Side-chain substitutions in a minibinder against a bacterial DUF4842 protein

The target was a bacterial DUF4842 domain-containing protein.

Target sequence: MRSFAQIDENNIVVNVAIFEDGLTPVDLGWSGWYETADNIRKNVAGPGSTFVPTADGYPLGLFHEPSPHNGWVLDANYDWQPPADKPYPEGFGEEGGTAWKWDDVMEDWFELTPIPEPE

Starting binder: MSRKEEAKIYIYILKNLRKNSSDSIKKKLKKIIDALKDVEKNKDNYEKLKELLEEFKDTYYKRADPKVKKSFLDLIDDIEKLIERFEKIITIR

All structures and effects on binding here are computed predictions, plausible perhaps, but never measured.

Round 1 made L17F and Y60I in the starting binder, the first reference. L17, in helix 1, grazed target A99 and L112 to P114, while Y60, in helix 3, rested on target I115. The variant scored below the reference and was dropped. F17 packed along target L112 to I115, but I60 had no steady partner, and binder K70 lost its salt bridge to target D103. Those losses may have outweighed the added packing.

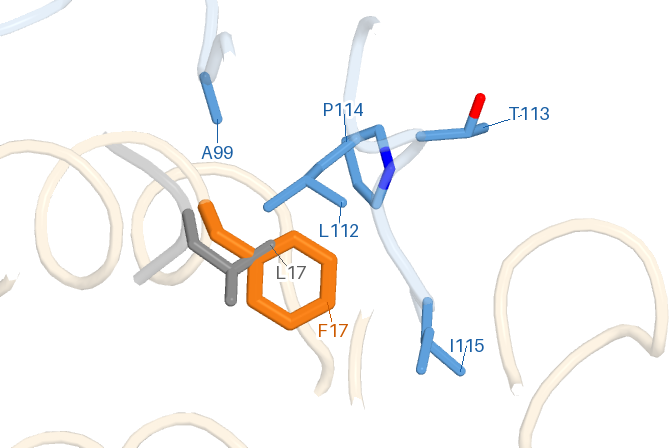
L17F near target A99 and L112 to I115, with the old side chain gray, the new one orange and target residues blue. Each close-up shows one of several predicted models, with close polar atoms joined by dashes; the description keeps to bonds found in a majority of the models.

Round 2 paired I25Y in helix 2 with K67L in helix 4. I25 had brushed target I115 and E117, and K67 had lain against target F110. The pair was predicted to be harmless but was not kept. Y25 packed against target I115 and P118 while L67 disengaged, so gain and loss possibly cancelled.

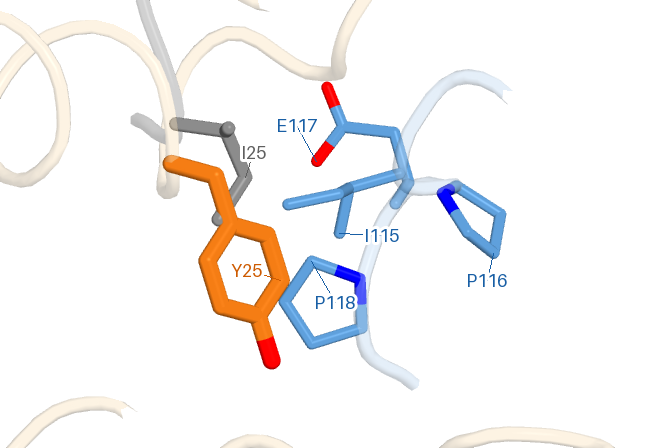
I25Y beside target I115 to P118.

Round 3 tried V68Q alone, at a helix 4 valine that only skimmed target T113 and I115. It scored above the reference and replaced it. Q68 packed against target F110, L112 and T113, and hydrogen bonded to the backbone of E111 and T113 and to the T113 side chain. Glutamine's length and amide probably let it satisfy polar groups that valine could not.

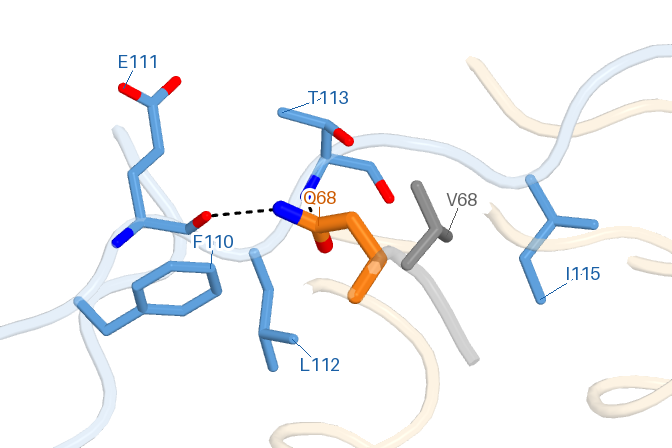
V68Q among target F110 to T113 and I115.

In round 4, helix 4 received L75Q and K88M, where L75 had leaned on target K101 and K88 on target P47. This was predicted to be harmful and was discarded. Q75 still met K101, but M88 merely grazed target V16, and binder Q68 lost its hold on target F110 and E111. Either substitution could have loosened the helix's fit.

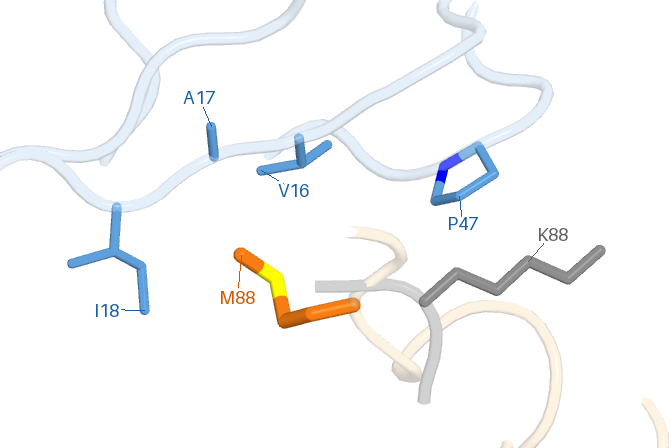
K88M with target V16 to I18 and P47.

Round 5 combined Q68V with D74E, also in helix 4. Q68 had bonded and packed along target F110 to T113, whereas D74 had hardly reached target K101. The result fell below the reference. V68 kept only a faint touch on T113, and E74 sat near the like-charged target D103. Lost hydrogen bonds were the likely cost, perhaps with added repulsion.

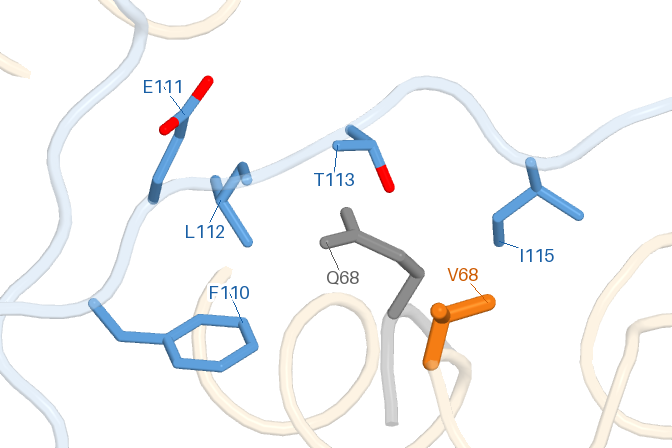
Q68V facing target F110 to T113 and I115.

Round 6 introduced S22N and Q68I. S22, in the loop after helix 1, had touched target E117, and Q68 had gripped target F110 to T113. The variant scored below the reference, which stayed. N22 retained the E117 contact, but I68 scarcely reached T113. Like valine, isoleucine has no side-chain group for hydrogen bonding, which probably explained the decline.

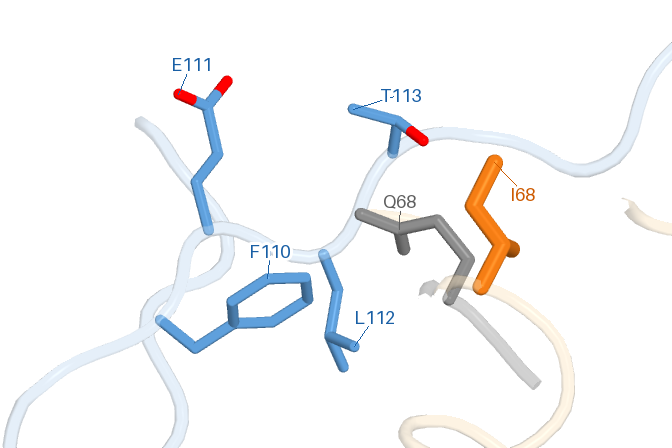
Q68I alongside target F110 to T113.

Round 7 put R3M and Y12Q into helix 1. R3 had hydrogen bonded to the backbone of target A45 and touched E65. Y12 had covered target F92 and G93 while bonding to the backbone of T98 and W100. The pair scored far below the reference. M3 found no steady partner, Q12 lay along target G93 to E95 without tyrosine's bonds, and binder M1 and S2 lost their contacts. Removing a ring that both packed and positioned a hydroxyl plausibly hurt, though neither substitution was isolated.

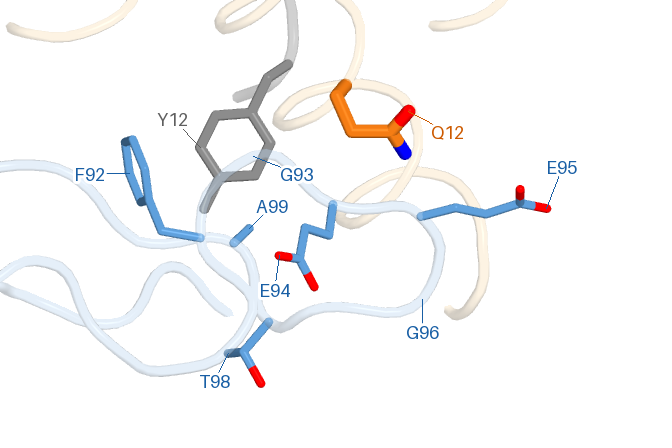
Y12Q near target F92 to G96, T98 and A99.

Round 8 made S2T near the binder's N terminus and L17I in helix 1. S2 had contacted target N43, and L17 target L112 and T113. The design scored about level with the reference and was set aside. T2 kept N43, I17 met L112 and I115, and binder S21 gained a hydrogen bond to the target I115 backbone. These conservative substitutions apparently exchanged comparable contacts.

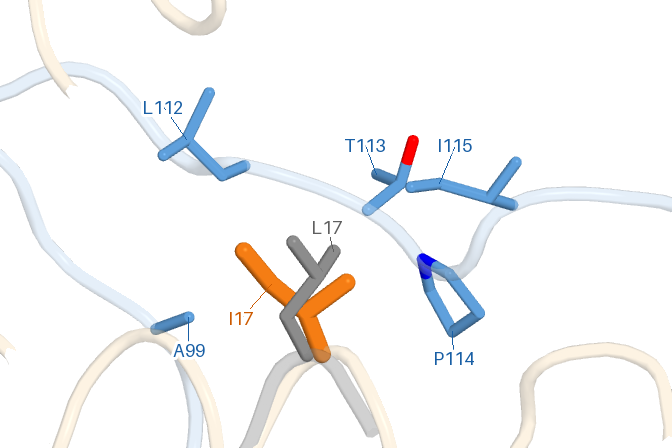
L17I with target A99 and L112 to I115.

Round 9 tested R3Q and Y12W, replacing the arginine at target A45 and E65 and the tyrosine at target F92, G93, T98 and W100. The combination was predicted to be very harmful. Q3 disengaged, W12 touched only G93, and binder I90 lost its backbone bond to target V16. Aromatic character alone seemed unable to reproduce tyrosine's fit, although R3Q may have shared the blame.

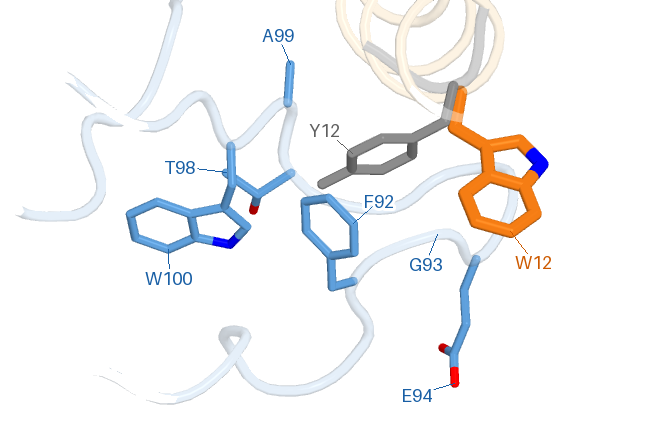
Y12W beside target F92 to E94 and T98 to W100.

Round 10 changed neighbors in helix 4 with K70R and S71V. K70 had just brushed target V105, and S71 had rested on target F110. Together they were predicted to be helpful, and both joined Q68 in the reference. R70 formed a salt bridge with target D103 and packed against V105, while V71 nestled among target K101, D103, F110 and L112. Charge pairing and a better-filled hollow could each have contributed.

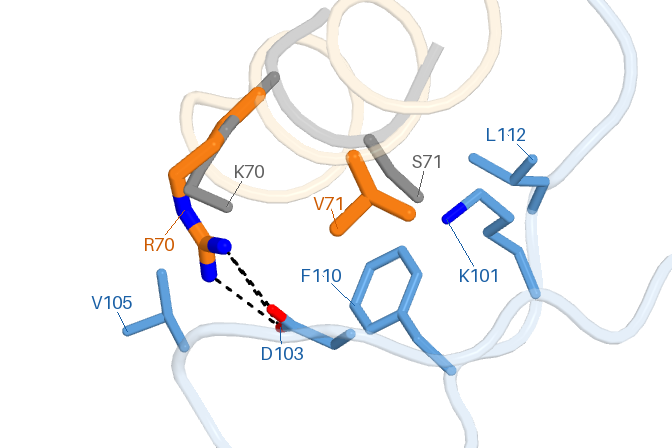
S71V and K70R with target K101, D103, V105, F110 and L112.

Round 11 brought L75R and I90L. L75 had packed against target K101, while I90, in the binder's terminal strand, had paired with the backbone of target V16 and I18 and touched A17. The variant scored far below the reference. It could not be placed reliably on the target, so contacts offered no explanation. Repulsion between R75 and K101 was one possibility, and leucine's weaker preference for strands another.

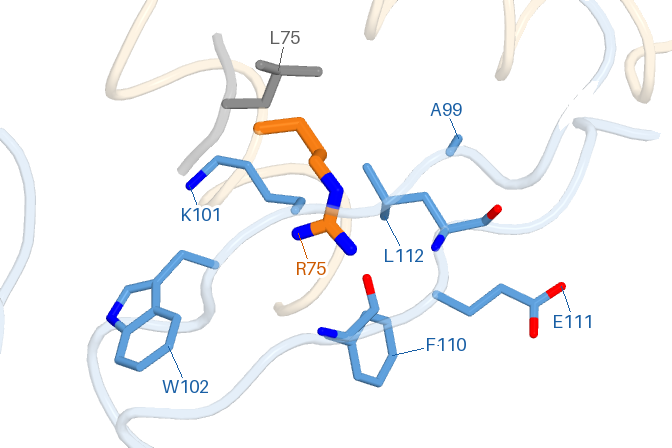
L75R laid onto the earlier design's pose, near target K101, W102 and F110 to L112.

Round 12 involved I9L in helix 1 and S22I in the following loop. I9 had contacted target F92. S22 by now had a backbone bond with target I115, and both touched and hydrogen bonded to E117. The predicted harm was large, and the reference stood. L9 kept F92, and I22 packed against E117 and P118 without serine's bonds. Binder Q68 and I90 also lost bonds to target E111 and V16, respectively, suggesting a wider shift whose source was unclear.

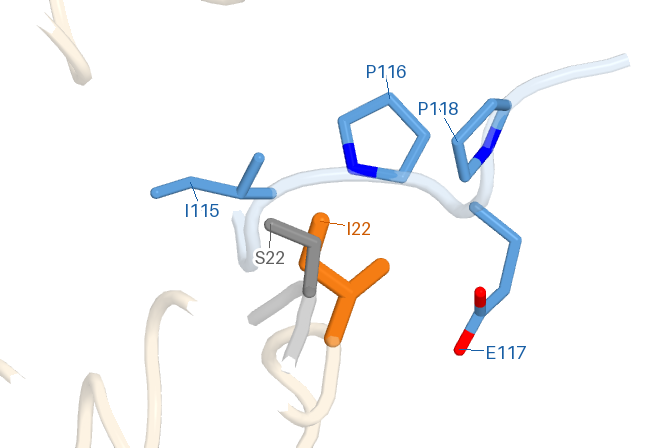
S22I next to target I115 to P118.

Round 13 tried V71F alone, at the valine seated among target K101, D103, F110 and L112. It landed far below the reference. F71 retained those partners except K101, and binder K67 came away from target F110. The ring was probably too bulky for this hollow, though the contact changes looked modest for so large a drop.

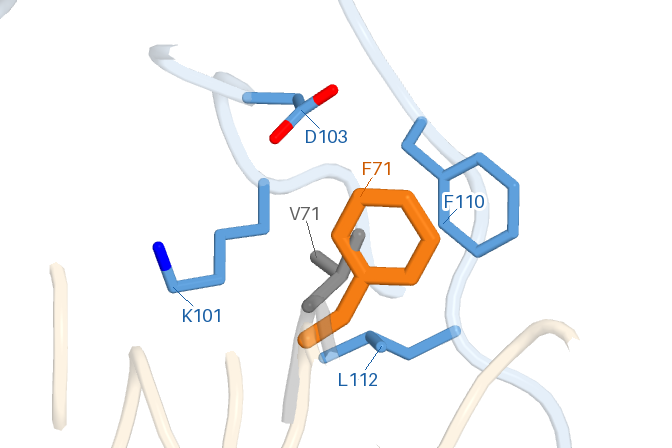
V71F among target K101, D103, F110 and L112.

Round 14 joined R3M with S22K. R3 had engaged target A45 and E65, and S22 had bonded to target I115 and E117. This design scored above the reference and took its place. M3 packed against target G46 and P47, and K22 lay against E117, both without the former hydrogen bonds. Methionine may have suited the small nonpolar patch, and lysine the target's acidic tail, though no salt bridge appeared there. Neither could be credited alone, but the result made Y12Q the likelier culprit in round 7.

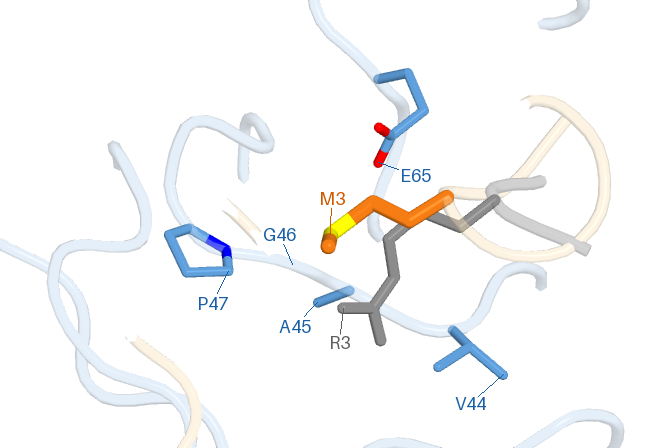
R3M near target V44 to P47 and E65.

Round 15 made K50V in helix 3 and R63Y in the next loop. K50 had no lasting target contact, while R63 had bonded to the backbone of target T113 and touched I115. The predicted effect was neutral, and neither was adopted. V50 stayed clear of the target, Y63 met target P118, and binder Y60 regained target I115. New packing perhaps offset the lost bond.

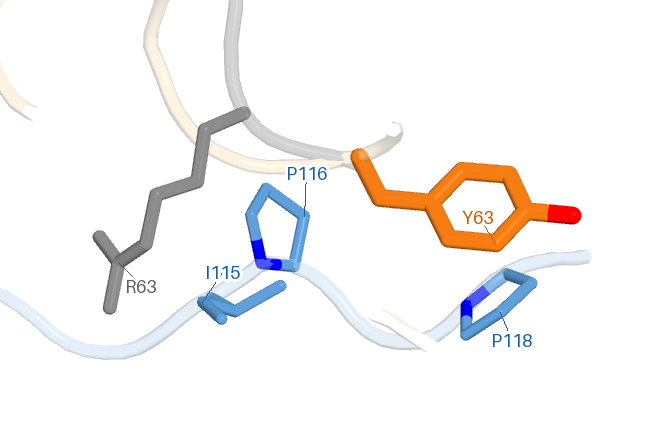
R63Y with target I115, P116 and P118, the old binder laid onto the new pose.

Round 16 tested L75S alone, at the helix 4 leucine resting on target K101. It scored far below the reference and was rejected. S75 only skimmed target K101 and L112, and binder M3 and R63 lost their respective holds on target P47 and T113. Leucine's nonpolar bulk against the lysine's hydrocarbon stem probably helped seat the binder.

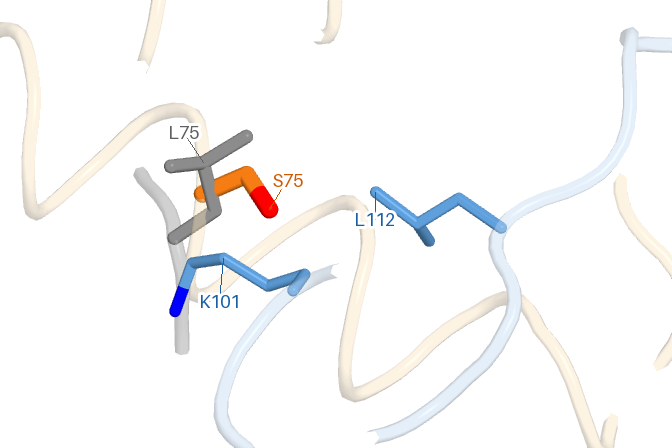
L75S beside target K101 and L112.

The best design came from round 14. It carried R3M, S22K, V68Q, K70R and S71V, and scored far above the start, with a confidently predicted interface.

Final binder: MSMKEEAKIYIYILKNLRKNSKDSIKKKLKKIIDALKDVEKNKDNYEKLKELLEEFKDTYYKRADPKQKRVFLDLIDDIEKLIERFEKIITIR

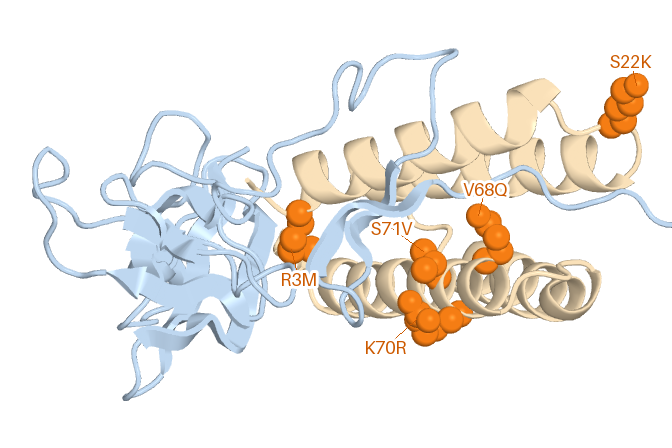
The whole final complex, with the target pale blue, the binder pale orange and side chains that differ from the start as orange spheres.

Against this target, the predictions favored a binder whose helix 4 offered glutamine at 68 to bond with target E111 and T113, compact valine at 71 against F110 and L112, and leucine at 75 against K101. Single substitutions supported each of these choices. With less direct evidence, they favored binder R70 opposite target D103, binder Y12 bonding to the target backbone at T98 and W100, and binder M3 together with K22.

The modelled interface also relied on binder N16, never varied, bonding to the target loop from E94 to T98, and on binder I90 and I92 pairing with target V16 to E20. The predictions argued against valine or isoleucine at binder position 68, a large ring at 71 and a small polar residue at 75. Larger polar residues at 75, replacements for Y12, and I9L with S22I also looked unfavorable, though these were tested only in pairs.